Mutational analysis of a minibinder against a DUF7480 domain-containing protein

Target, a DUF7480 domain-containing protein from Enterobacteriaceae (possibly a single domain of it): MQFDETASVYSSGDDVCFSIASSDGYRLYDIAINLRGTPPKDKKFIFNPALIISDGRLCISPSFYRFADDGEFIVEYLLVSNTNKDDRVARKIVVGVGMKNKRAYNLQLTDREIARPYGELSPQ

Starting design, a helical minibinder of 65 residues: GKEERRKELEAVAENYHYSAKKADPKLLEDKKLLFMALYIRARPYGYTKEQVRKAFAKELKKVRQ

This is the structural model for those sequences.
Amino acid sequence: MQFDETASVYSSGDDVCFSIASSDGYRLYDIAINLRGTPPKDKKFIFNPALIISDGRLCISPSFYRFADDGEFIVEYLLVSNTNKDDRVARKIVVGVGMKNKRAYNLQLTDREIARPYGELSPQ
Amino acid sequence: GKEERRKELEAVAENYHYSAKKADPKLLEDKKLLFMALYIRARPYGYTKEQVRKAFAKELKKVRQ
């Protein structure tokens, strides 16, 4: 069973950046940046985005997507392994992005926003 | 109810398929990867893999027409 991952978010200049663990050997398949609460059928996806993961960072410049000065966003990106075509692995990273005075911070995600290990959260 | 949930999943799949086609039609050729990506994105909403597979196949046929 595969679960979603999350990442730290921070501002770097006008960019919104994410700290991504273990990105070597993966490529960015798509990214979705939507206001929190956007219905699933209305989410926007960008495939093969022109974004680079370098040294465990993925930064989104305003030329790619401009986050509002204030607001709440759900950023989702899908990494796909490059190692074996028959054993390809997809990893989904979901980040709650709060914006306040043009600065990004992490939002706590709900169970409807991120797929977590269900059995590990069950009562004993 | 059940019909409303199924229509929502079909709308999700349709939106995802058209988004992929618009970006690069070759993405629709790798059905295994596209399905895996759709399923992973639909899973938090409580859909089973089989429900997603049915919606995937139905909506992919529509996008190719």

The site spans several target strands and the segments around them. In the starting complex, binder helix 1 runs past target P40 and K41 to an aromatic patch formed by target F45 and F47, and helix 2 meets target Y29 and F47. Binder helix 3 lies across target Y29, L78, V80, A90 and K92 and reaches Q2 and D4 near the target's N terminus. Salt bridges link binder R41 to target D30 and E76, binder R43 to target D4, and binder D30 to target R88. Both chains have an aspartate at position 30, and mutations always refer to the binder.

All structures and binding outcomes here come from a predictive model, and none has been measured experimentally. Each round is compared with the baseline, the best design up to that point.

Round 1. L33N with P44A scores far below the starting design in silico. Before the change, binder L33 sits against target Y29, V80 and R88, while binder P44 only grazes target D4, K92, D111, R112 and A115. The mutant cannot be placed reliably on the target, so its contacts are unknown. A polar amide may be a poor substitute for leucine on this largely hydrophobic surface, but the round does not separate the two mutations. Neither is kept.

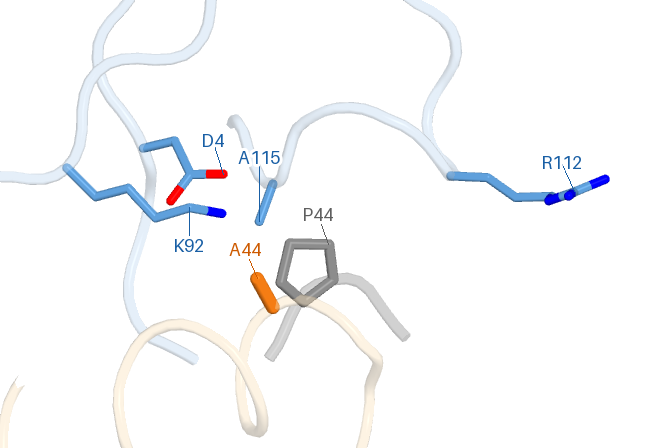
P44A is shown with the old side chain in gray, the new one in orange, and target D4, K92, R112 and A115 in blue. In every panel, a dashed line is a polar contact in that particular model; the text goes by what most predictions agree on, which may be fewer bonds.

Round 2. S19A leaves predicted binding about the same. Alanine rests on target F47 as serine does, which suggests that the hydroxyl adds little. Elsewhere, binder Y16 and L34 gain packing against target D30 and F47, respectively, while binder A23 leaves target F47 and binder N15 loses its hydrogen bond to the backbone of target K41. The starting design remains the baseline.

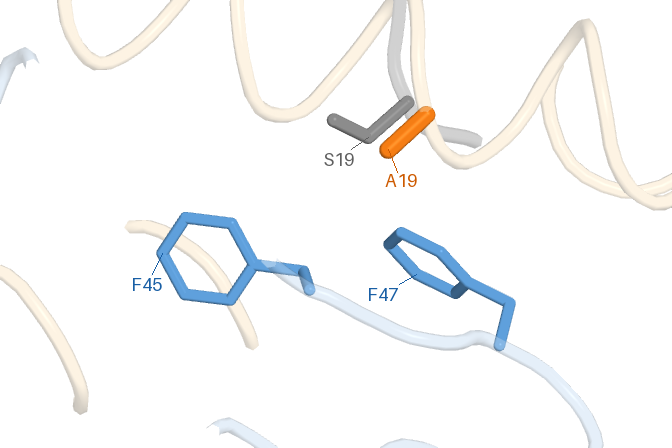
S19A is shown beside target F45 and F47.

Round 3. L33Y is predicted to diminish binding sharply. Tyrosine keeps leucine's contacts with target Y29 and V80 but not with target R88, which also loses its salt bridge to binder D30. The larger, rigid ring and its hydroxyl may fit poorly where a compact aliphatic side chain sits well. This sensitivity makes L33N a plausible contributor to the result of round 1. Binder L33 stays.

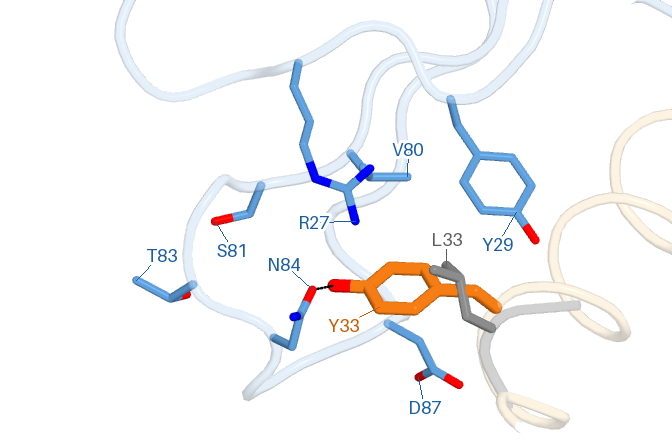
L33Y is shown among target residues including R27, Y29, V80 and D87.

Round 4. A20Q underperforms the baseline in silico by a wide margin and is discarded. Glutamine retains alanine's contact with target F47 and adds a hydrogen bond to target Y29. However, binder A37 comes away from target Y29, binder L33 loses target R88, and binder R41 presses against target K92, bringing two positive charges together. Accommodating a polar amide here appears to disturb helix 3, at a cost that the new hydrogen bond does not repay.

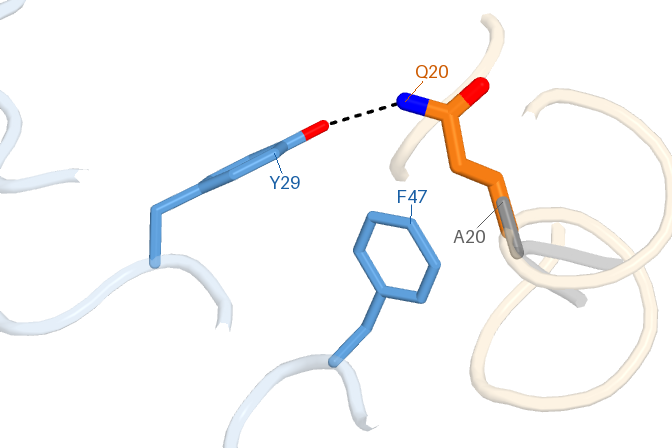
A20Q is shown with target Y29 and F47.

Round 5. V12I and H17L together are predicted to boost binding, and both enter the baseline. Isoleucine at binder position 12 lies against target P40 and K41, just as valine does, and position 17 has no persistent target contact with either side chain. The contacts therefore do not explain the gain. Isoleucine may cover the surface more fully, and leucine generally favors a helix more than histidine does, but neither mutation can be credited alone.

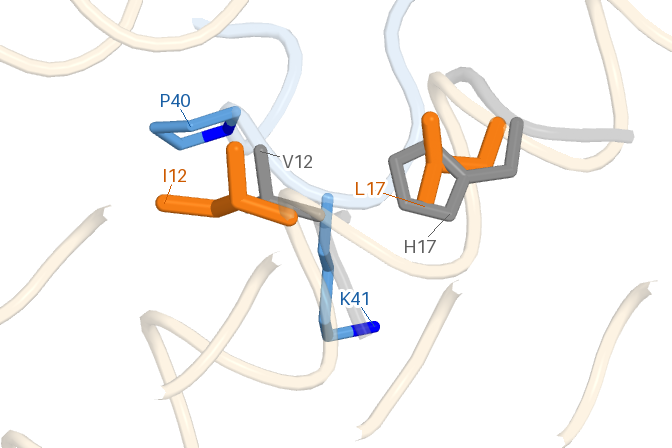
V12I and H17L are shown with target P40 and K41.

Round 6. L27I with Y45E scores about level with the new baseline. Binder position 27 keeps target F47 but loses target Y29. Glutamate at binder position 45 still touches target P40, though it lacks tyrosine's hydrogen bond to target K43. Binder S19 also replaces A23 in contact with target F47, and binder P44 parts from target A115. The lost contacts seem dispensable, unless the two mutations offset each other. Neither is carried forward.

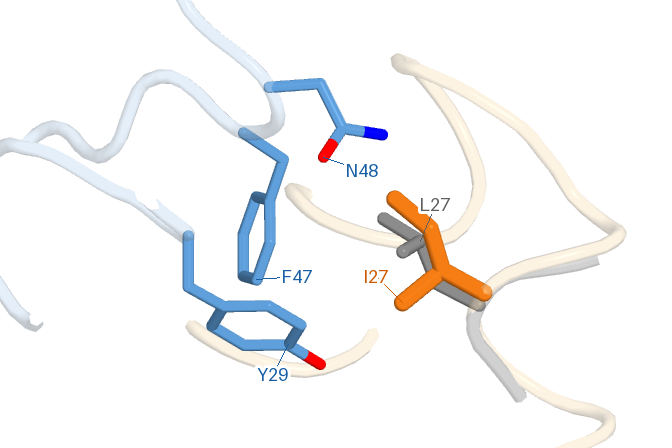
L27I is shown near target Y29, F47 and N48.

Round 7. M36G with Y45L makes no appreciable difference to predicted binding. Glycine gives up methionine's packing against target R88 and A90, leucine keeps the contact with target P40 without bonding to target K43, and the salt bridge from binder R43 to target D4 disappears. Two chemically different replacements for binder Y45 have now been tolerated, each within a pair, which suggests that its hydroxyl is not essential. The baseline is unchanged.

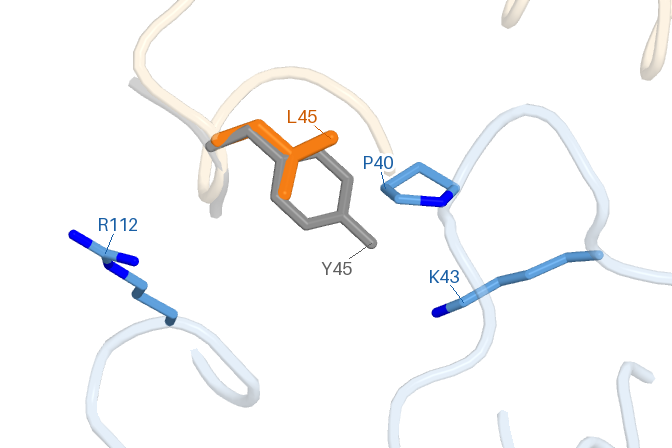
Y45L is shown with target P40, K43 and R112.

Round 8. With Y16L, the design is predicted to bind worse. Tyrosine both lies against target F45 and F47 and hydrogen-bonds to target D30, whereas leucine preserves only the packing. Along helix 1, binder I12 and N15 lose contact with target K41, and N15 loses its bond to the backbone of target K43. New contacts from binder S19 and L34 to the aromatic patch do not make up the difference. Tyrosine probably suits this position because one side chain serves both the aromatic surface and the acid beside it, and it is retained.

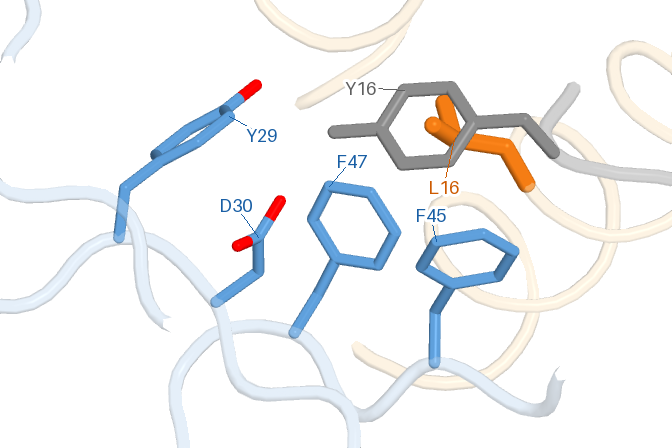
Y16L is shown with target Y29, D30, F45 and F47.

Round 9. R64L performs much like the baseline in silico. The position lies in binder helix 4, where neither arginine nor leucine makes lasting contact with the target. A neutral result is consistent with a change of charge away from the interface, and the mutation is not adopted.

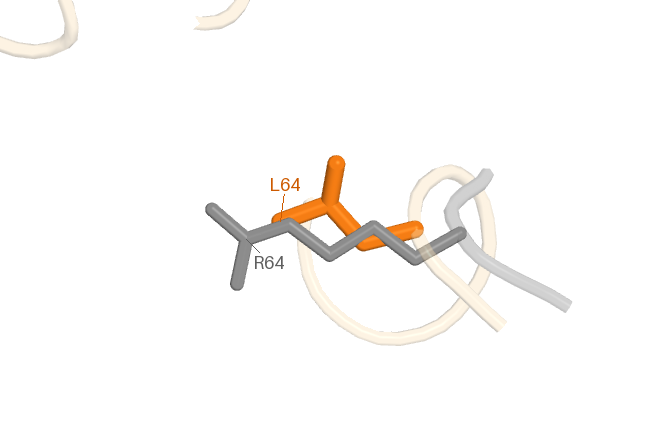
R64L is shown with no target residue near enough to be drawn.

Round 10. A20L combined with I40V is predicted to bind about as well as the baseline. Leucine maintains alanine's contact with target F47. Valine loses isoleucine's packing against target L78 and R91, but stays on target K92 and forms a backbone hydrogen bond with it. Binder L27 and A37 lose target Y29, and binder M36 loses target A90. The tolerance of leucine suggests that glutamine's polarity mattered more than its size in round 4, although I40V complicates the comparison. Neither mutation is kept.

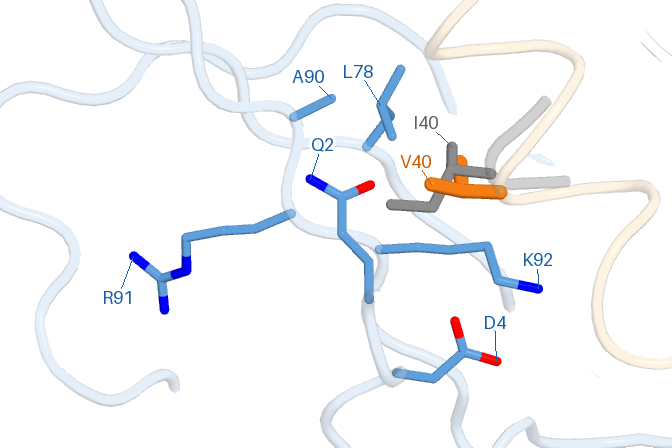
I40V is shown among target residues including L78, A90, R91 and K92.

Round 11. R41H outperforms the baseline in silico and is carried forward. Arginine at this helix 3 position forms salt bridges with target D30 and E76 and touches target F45. Histidine instead hydrogen-bonds to target D30 and K92, and packs against both as well as F45. Binder S19 and P44 also gain contacts with target F47 and E113, respectively. Because the target places a lysine close to its two acids, a compact, mostly neutral ring that can donate and accept hydrogen bonds may fit better than a long cation.

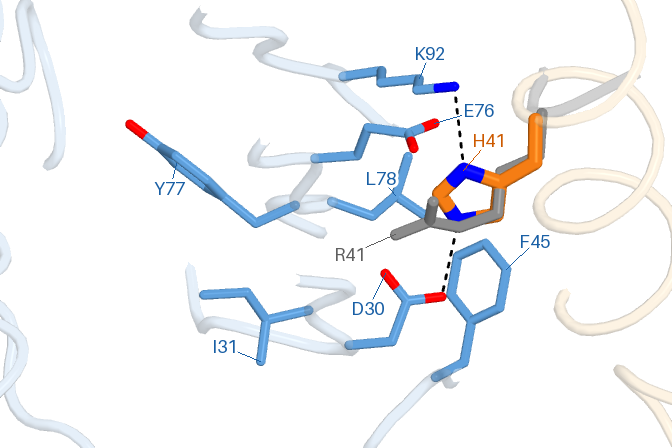
R41H is shown among target residues including D30, F45, E76 and K92.

Round 12. S19V with R43T scores on a par with the baseline, which now includes H41. Valine reaches target F45 in addition to the F47 that serine touches. Threonine gives up arginine's hydrogen bond to the backbone of target Q2 and its salt bridge with target D4, and rests against target A115 instead. The effects may be small or may cancel, and the pair is set aside.

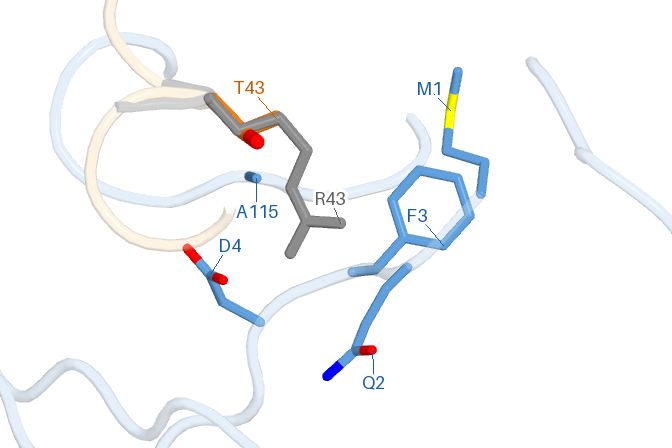
R43T is shown with target M1, Q2, F3, D4 and A115.

Round 13. D30I has little effect on predicted binding and is not retained. In this binder loop, aspartate pairs with target R88, whereas isoleucine finds no stable partner. Binder L33 also loses target R88, while binder N15 regains its hydrogen bond to the backbone of target K41. The salt bridge seems to contribute little, as is common for ion pairs that compete with water.

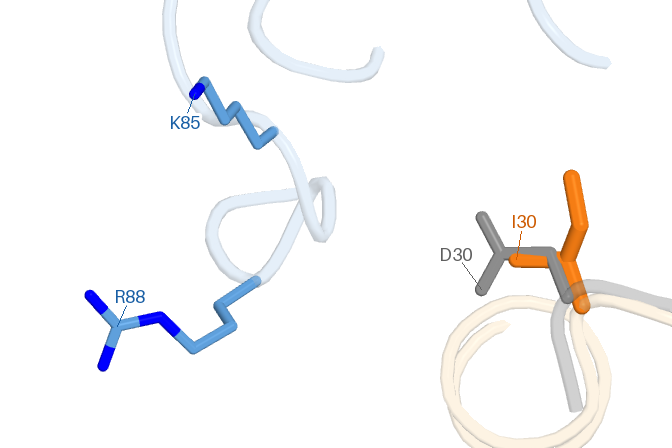
D30I is shown near target K85 and R88.

Round 14. D30T with Y39R roughly matches the baseline in silico. Threonine loses the salt bridge to target R88 and only brushes target Y29. At binder position 39, tyrosine's marginal contact with target M1 gives way to an arginine with no consistent contact. Binder L34 gains packing against target F47, and binder H41 gains a backbone hydrogen bond with target K92. The loop's charge again appears dispensable, and the baseline stands.

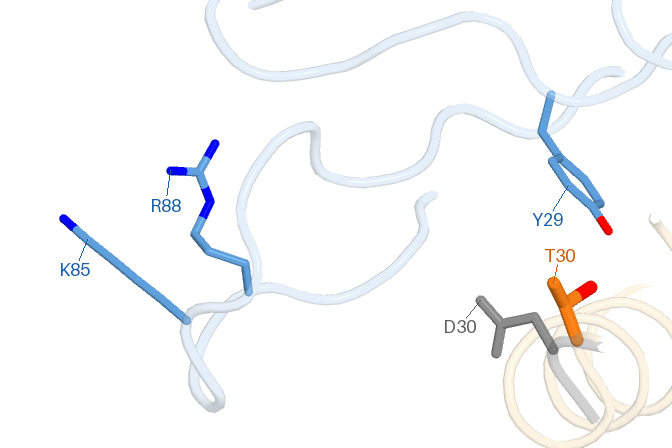
D30T is shown with target Y29, K85 and R88.

Round 15. M36V is predicted neither to boost nor to diminish binding appreciably. Methionine lies against target A90, which the shorter valine hardly reaches. Binder I40 picks up that contact, while binder D30 and L33 both disengage from target R88. Together with round 7, this suggests that position 36 does not need a long side chain. The mutation is not kept.

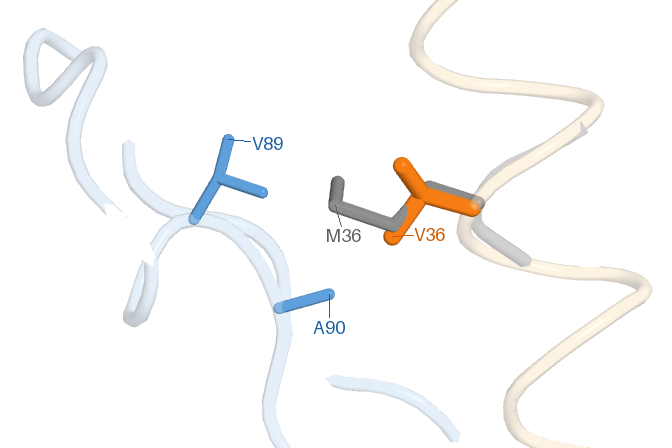
M36V is shown beside target V89 and A90.

Round 16. D30E scores about the same as the baseline. Glutamate preserves the negative charge but not the salt bridge to target R88. Binder M36 loses target A90, and binder N15 bonds to the backbone of target K41. Hydrophobic, polar and acidic replacements have all dropped the salt bridge without an evident predicted cost, so this loop position seems permissive. Aspartate remains.

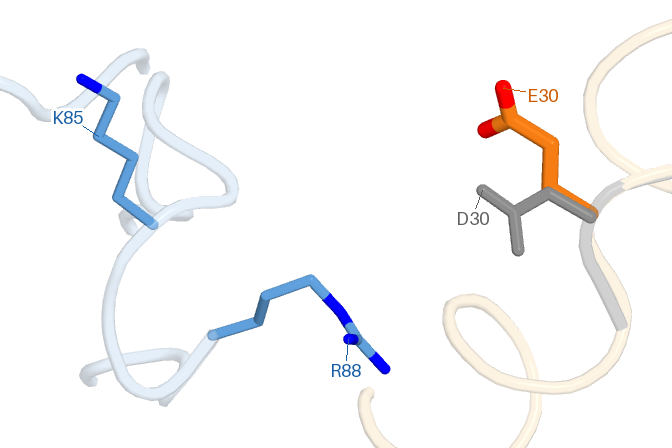
D30E is shown with target K85 and R88.

Round 17. With R43K, predicted binding is essentially unchanged. Lysine keeps arginine's hydrogen bond to the backbone of target Q2 but loses the salt bridge with target D4. As in rounds 7 and 12, the design appears to tolerate losing that ion pair. The mutation is not adopted.

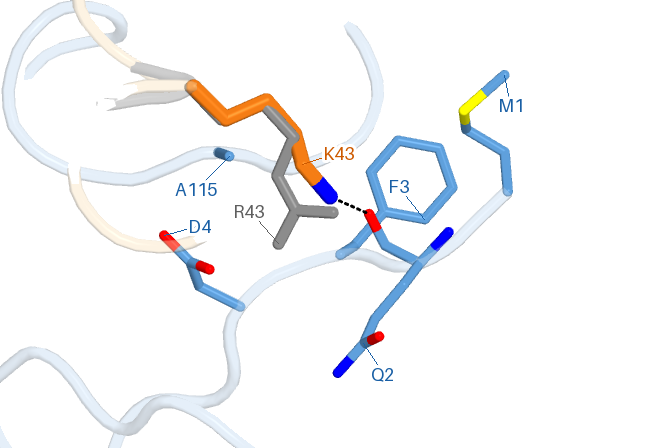
R43K is shown with target M1, Q2, F3, D4 and A115.

The best design overall is the baseline set in round 11, which carries V12I, H17L and R41H. It is predicted to bind far better than the starting design, and its interface is modelled with confidence.

Final design: GKEERRKELEAIAENYLYSAKKADPKLLEDKKLLFMALYIHARPYGYTKEQVRKAFAKELKKVRQ

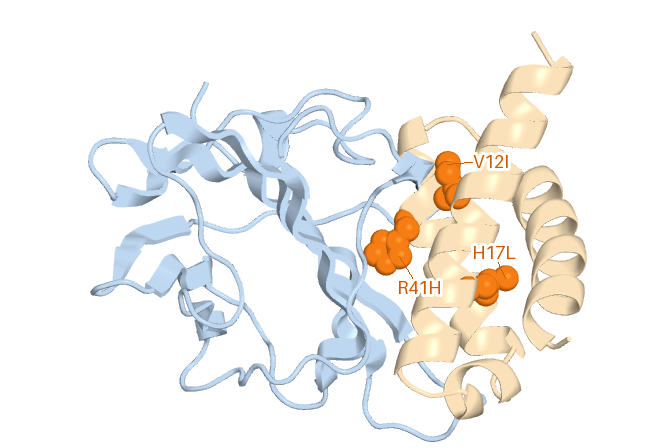
The final complex is shown with the target in pale blue, the binder in pale orange, and the side chains changed by V12I, H17L and R41H as orange spheres.

The predictions favor a binder that covers the target's aromatic and aliphatic surface while satisfying the polar groups within it. Single mutations give the clearest evidence at three binder positions. Position 33 favors leucine against target Y29, V80 and R88. Position 16 favors tyrosine, with its ring on target F45 and F47 and a hydrogen bond to target D30. Position 41 favors histidine over arginine, linking target D30 and K92. Binder I12, on target P40 and K41, and binder L17, off the interface, are favored as a pair. Binder position 20 appears to suit a nonpolar side chain against target F47, either alanine or, alongside I40V, leucine.

The predictions disfavor tyrosine and possibly asparagine at binder position 33, glutamine at 20, and leucine at 16. Binder positions 19, 27, 30, 36, 39, 40, 43, 45 and 64 tolerate the substitutions tried, though several are tested only in pairs. The salt bridges to target R88 and D4 appear to matter less for predicted binding than well-fitted packing and the hydrogen bonds around target D30 and K92.